# Minibinder mutations against a Blautia repeat protein

The target was the bacterial surface protein 26-residue repeat from Blautia.

Target sequence: MSHMFSSCQMLTDLDVSSFDTSGVKNMQQMFYDCNKLTKLNMSSFDTHNVTNMNKMWYNCRSLTRLDLSNFDTSGVTGMDCAFYACHGMNTLVLGEKFAFVGNTYSIPLSKWKNSKGEVFDSDGTVSNIPDNAADVYSKL

Starting binder sequence: DRKRIVERIIEIIYEILDKLDKKIESMGDDKEFYYYGSKLYYLLDKLKDMAENGASDEEIIEKIKEILATLLKLIKIVEEQ

Co-folded model of the target and the binder:
């Protein structure tokens, strides 16, 4: 499924609810440069076998919310620039099996606050948002 | 009006960034590019907020200068590799 929706620059909405991702290993650039996409519901995704998420949401600049609460990244070895240029994103939902990988996953540069009011920082390449700590993170 | 001028500047810079992204993609990953790219997006968001919240023309011009300096760093990275 690598690059499956890459450069879908005219799409404002995309329904992936019918996709069976349980056997997928490579999600590299899956939504690369979907710069008009305003909503993305990946609650049907099974990421247990995924090893590569490099640039998965690269330049999804119109997404305001990304819900990854069902993502398991325990097998992931690549997450480079996965969130780069998602500058419209103000809400990031992470689950207990989500750990960041590498030093360039590129959560947008900002302060981020969890549901308990704890504040974290991203410098635009890495952040100190904790691994495996299910919560909702809001951009400040 | 000033808000529309700022919005147009932001659109132009986004178009330039799209071209730089395509060039850096063919050259491989560069952490310095993504660091300054992330900073540029942050500065553009700040400029938009300033224009919406009545910042002075002097403050807006200073932010635009900071944005252009950051953009020039990105252009230089792409050119030098």

All structures and binding changes below were predicted by a computational model, and none was measured.

## D45L

With D45L, predicted binding went down sharply from that of the starting design, the initial parent sequence. Binder Asp45, on helix 2, had formed a salt bridge with target Lys139. Leucine cannot pair with that charge, which may be why the mutant could not be placed reliably on the target. The mutation was dropped.

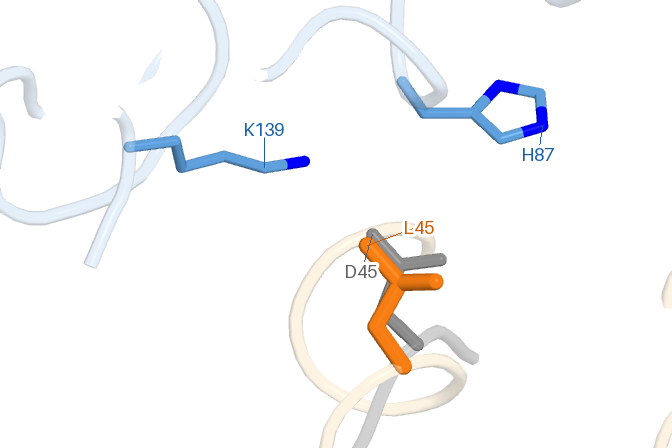
D45L beside target His87 and Lys139, with the old side chain gray, the new one orange and target residues blue. Dashes in these pictures mark polar contacts in a single prediction; only those that persist from model to model count as bonds in the text.

## D21E/Y34D/Y42H

Introduced into the parent sequence, D21E/Y34D/Y42H produced a large loss in predicted binding and was discarded. Binder Asp21, on helix 1, had hydrogen-bonded to target Tyr58. On helix 2, Tyr34 had rested against target Tyr58, Cys81 and Tyr84, and Tyr42 against target Leu109. The mutant had no dependable binding mode. Putting a carboxylate into a largely aromatic patch was a plausible cause, although Y34D was never tested alone.

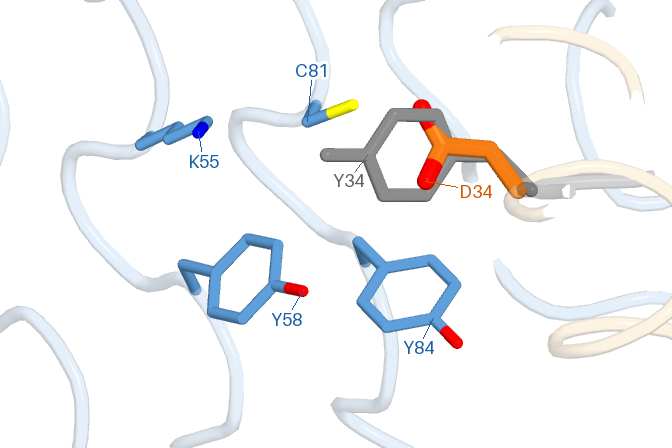
Y34D with target Lys55, Tyr58, Cys81 and Tyr84.

## Y35M

With the parent sequence as the baseline, Y35M kept computed affinity about level. Binder Tyr35, on helix 2, had only grazed target Asp123 and Thr125, and methionine grazed just Thr125, so the ring apparently contributed little. Binder Lys31 gained a hydrogen bond to the backbone of target Asn103, without net benefit. The mutation was not kept.

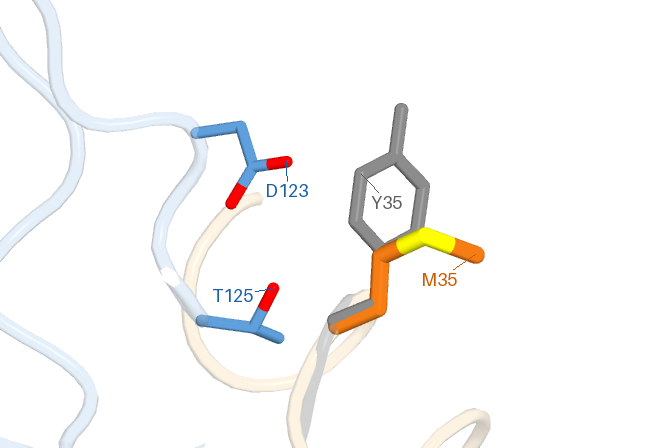
Y35M near target Asp123 and Thr125.

## L17I/K31R/Y35R

Modelled binding went up with L17I/K31R/Y35R, and this mutant became the parent sequence. On binder helix 2, Lys31 had touched only target Thr104. Arg31 lay against target Asn103, Thr104 and Thr125, and hydrogen-bonded to Thr125 and the Asn103 backbone. Binder Arg35 also settled against Thr125, while Ile17, on helix 1, brushed target Tyr84. Elsewhere, binder Asp21 gained packing and a hydrogen bond with Tyr84, and binder Glu25 a salt bridge with target Lys55.

Arginine's long reach and multiple hydrogen-bond donors seemed well suited to these polar target loops, but the gain belonged to the three mutations together.

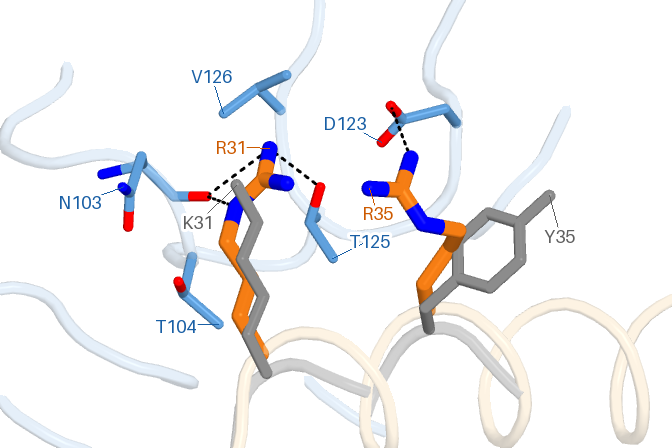
K31R and Y35R with target Asn103, Thr104, Asp123, Thr125 and Val126.

## R31I

In the new parent sequence, R31I produced a loss in predicted binding. Isoleucine kept contact with target Thr104, but its side chain could not replace the hydrogen bonds to Asn103 and Thr125. Binder Asp21 also lost its hold on target Tyr84, and binder Glu25 its packing against target Tyr32. This single mutation supported a role for the polar tip of Arg31, which was retained.

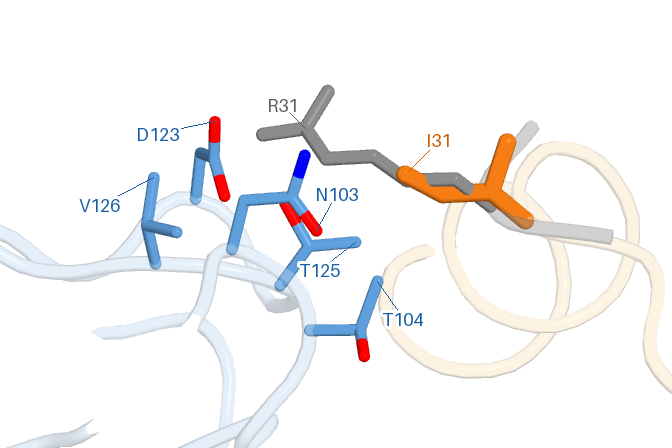
R31I among target Asn103, Thr104 and Thr125.

## Y14H/D29I/R31L

Relative to the parent sequence, Y14H/D29I/R31L greatly lowered expected affinity and was set aside. On binder helix 1, His14 only skimmed target His87, where tyrosine had packed. In the binder's loop, Ile29 touched target Asp80, whereas Asp29 had formed a salt bridge with target Lys55. Binder Leu31 met target Thr125 without hydrogen bonding. The links from binder Asp21 to target Tyr84 and from binder Glu25 to target Lys55 also disappeared. The combined loss of polar contacts probably accounted for the drop.

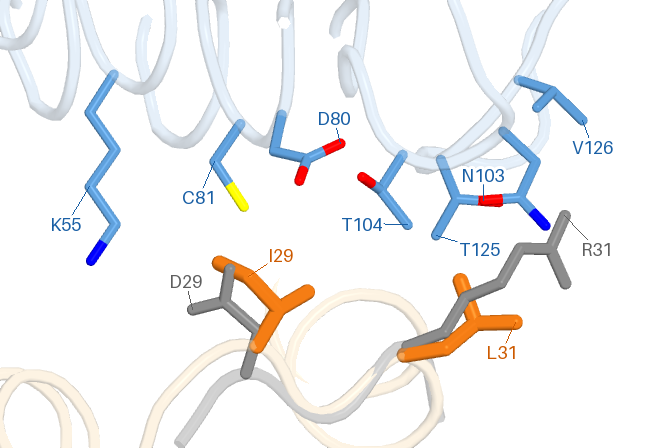
R31L and D29I with target Lys55, Asp80, Asn103, Thr104 and Thr125.

## K22L/R31I/G37Q

Predicted binding fell steeply with K22L/R31I/G37Q, and the parent sequence stood. No reliable complex emerged. The mutations removed binder Lys22, the helix 1 salt-bridge partner of target Asp33, along with the hydrogen-bonding Arg31. Glutamine also added bulk on helix 2, where Gly37 had lain just within reach of target Tyr84. R31I alone had cost less, suggesting that the lost charge, crowding or both added to the damage.

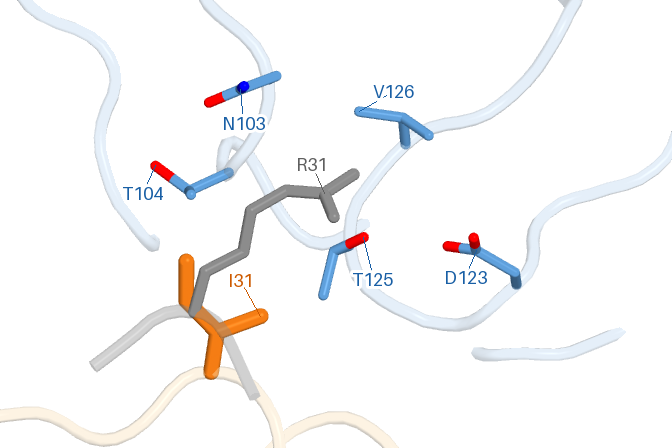
The R31I mutation of this mutant, with target Asn103, Thr104 and Thr125.

## Y41M

Placed in the parent sequence, Y41M produced a large loss in computed binding and was rejected. On binder helix 2, methionine touched the same target residues as tyrosine had: Tyr84, Ala85 and His87. However, binder Asp21 lost its contacts with Tyr84, and binder Glu25 its packing against target Tyr58. A broad, rigid ring may have seated the binder in a way that a flexible chain could not.

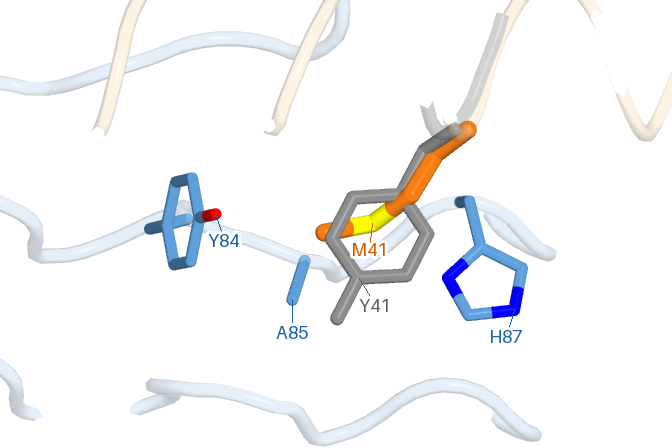
Y41M against target Tyr84, Ala85 and His87.

## D21N

Compared with the parent sequence, D21N raised predicted affinity and was carried forward. Binder Asn21 packed against target Tyr84 and hydrogen-bonded to it, just as aspartate had, so the contacts did not explain the gain. One possibility was that a neutral amide costs less to shield from water beside an aromatic ring than a carboxylate does.

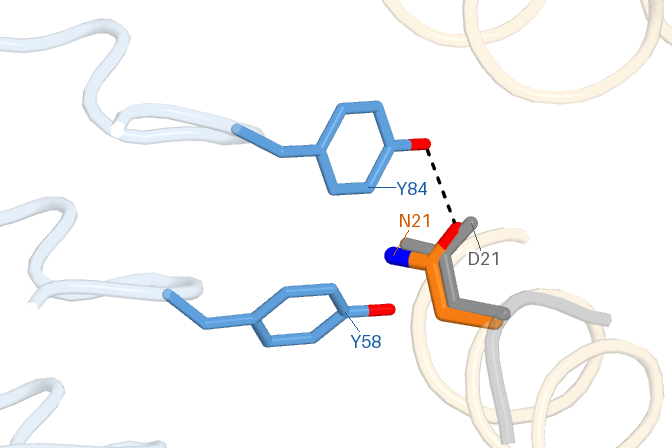
D21N beside target Tyr58 and Tyr84.

## Y14L

Modelled binding stayed about where it was with Y14L, which was not adopted. Binder Tyr14 had packed against target His87, whereas leucine made only glancing contact. That packing therefore seemed to be worth little.

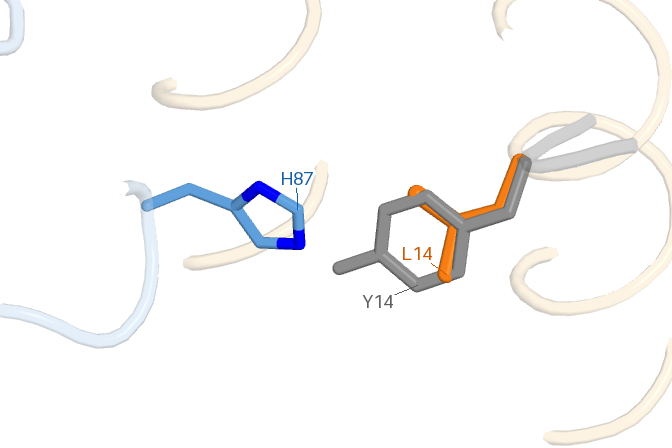
Y14L next to target His87.

## S26E

Added to the parent sequence, S26E produced essentially no change in predicted binding and was left out. Neither serine nor glutamate at this helix 1 position made lasting contact with the target, so the new charge apparently had no partner.

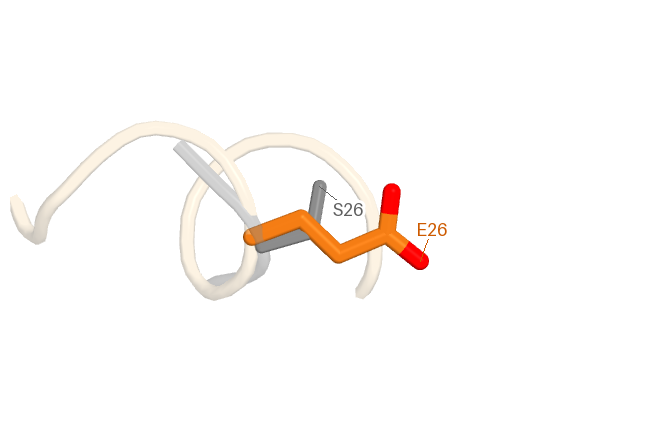
S26E, with no target residue close enough to be drawn.

## F33V

Against the parent sequence, F33V lowered computed affinity by a wide margin and was dropped. Binder Phe33, on helix 2, had only brushed target Tyr84, and valine made no persistent contact. Binder Tyr34 lost its packing against target Thr104, although binder Arg31 gained a salt bridge with target Asp123. The direct contact seemed too slight to explain the loss. Phenylalanine may have supported the binder's own fold, a job for which the smaller, beta-branched valine is less suited.

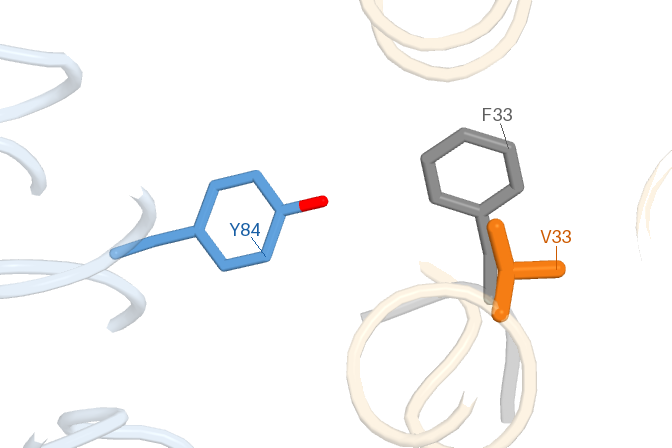
F33V near target Tyr84.

## D1S/Y36E/K73R

With D1S/Y36E/K73R, expected binding held roughly steady, and the parent sequence was unchanged. These binder positions lay at the N-terminus, on helix 2 and on helix 3, respectively. None engaged the target consistently before or after mutation, which fitted the neutral result.

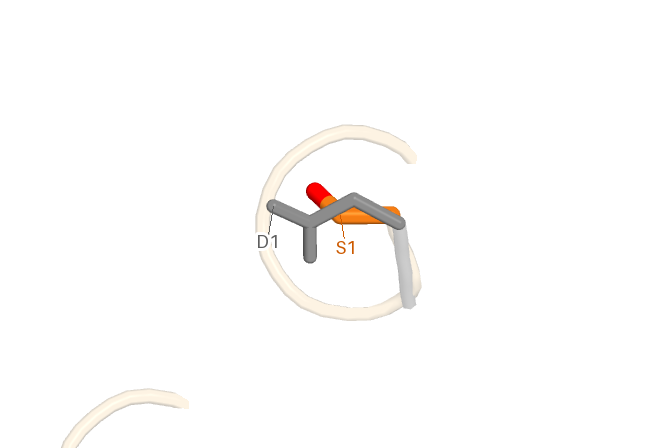
D1S, with no target residue near enough to show.

## N21T

Introduced into the parent sequence, N21T produced a loss in modelled binding and was not kept. Binder Thr21 leaned against target Tyr58 and lacked asparagine's packing and hydrogen bond with target Tyr84. Threonine is also neutral and polar, but its hydroxyl probably sat too close to the backbone to reach the same partner.

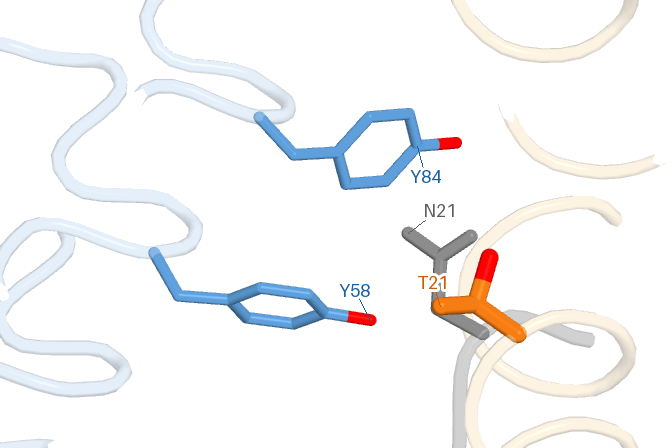
N21T with target Tyr58 and Tyr84.

## N21I

With the parent sequence as the baseline, N21I lowered predicted affinity severely, so Asn21 stayed. Binder Ile21 packed against target Tyr58 and Tyr84 but offered no hydrogen bond. Binder Tyr34 gained a hydrogen bond to target Tyr58 and lost contact with target Thr104. Nonpolar packing apparently could not substitute for a well-placed polar group at position 21.

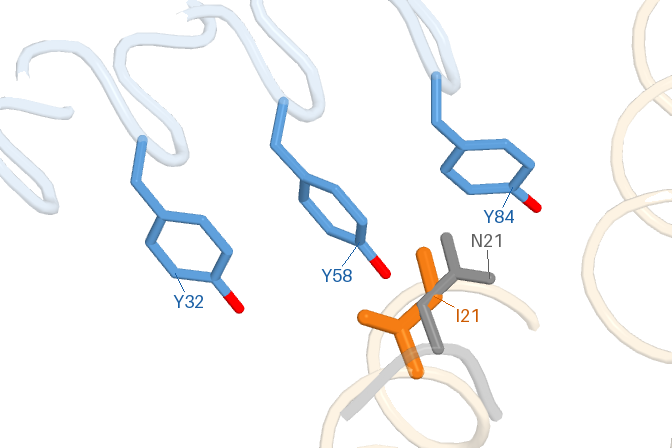
N21I among target Tyr32, Tyr58 and Tyr84.

## I17L/R31Y/K39V

Computed binding went down with I17L/R31Y/K39V, and the mutant was discarded. Restoring binder Leu17 removed a faint contact with target Tyr84. Binder Tyr31 still met target Thr104 and hydrogen-bonded to Thr125, but no longer engaged Asn103, and binder Tyr34 came away from Thr104. On helix 2, Val39 packed against target Leu109, which lysine had only grazed. Losing the Asn103 backbone bond was a plausible contributor, as with R31I, but was not isolated here.

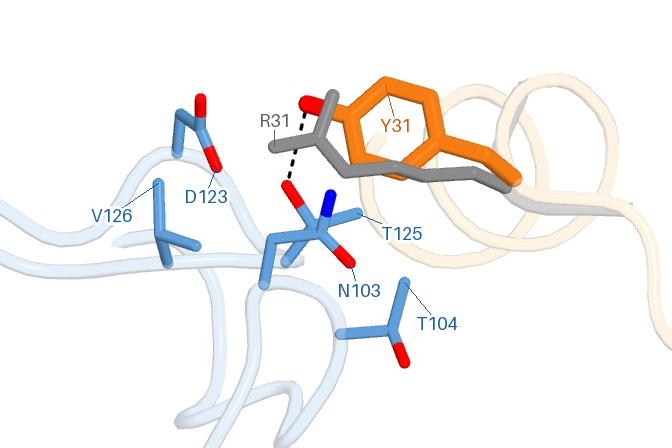
R31Y with target Asn103, Thr104 and Thr125.

## The final design

The best design carried L17I/D21N/K31R/Y35R. It was predicted to bind far better than the starting design, through a confidently modelled interface.

Final binder sequence: DRKRIVERIIEIIYEIIDKLNKKIESMGDDREFYRYGSKLYYLLDKLKDMAENGASDEEIIEKIKEILATLLKLIKIVEEQ

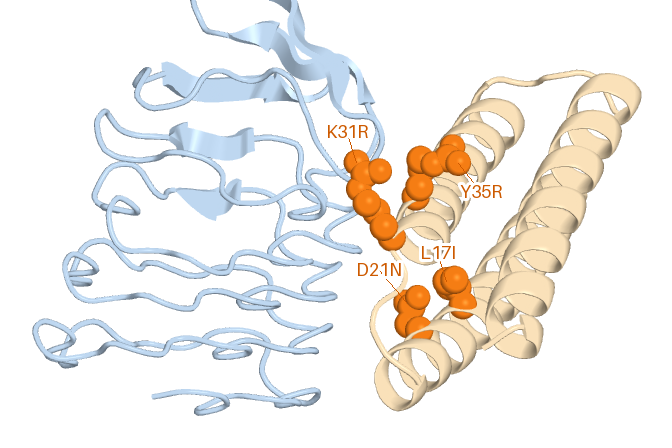
The final complex, with the target pale blue, the binder pale orange and side chains that differ from the start as orange spheres.

## What the predictions favored

The predictions favored two binder helices laid across the target's loops, with target Tyr84 as a hub. Around it, they preferred an aromatic ring at binder position 41 over methionine, and a neutral, hydrogen-bonding amide at 21 over aspartate, threonine or isoleucine. Binder Tyr34 packed into the same patch. At binder position 31 they favored arginine, which bridged the target's Asn103 backbone and Thr125.

Salt bridges joined binder Asp18 to target Arg61, binder Lys22 to target Asp33, and binder Glu25 and Asp29 to target Lys55. Binder Ser38 hydrogen-bonded to the backbone of target Gly124, and binder Tyr42 covered target Leu109. None of these binder residues was tested alone.

The results argued against aliphatic replacements for the binder's polar contact residues and against shrinking Phe33. They also disfavored leucine in place of Asp45, although that residue's initial salt bridge was not among the final contacts. Binder positions 1, 14, 26, 35, 36 and 73 appeared to tolerate the substitutions tried.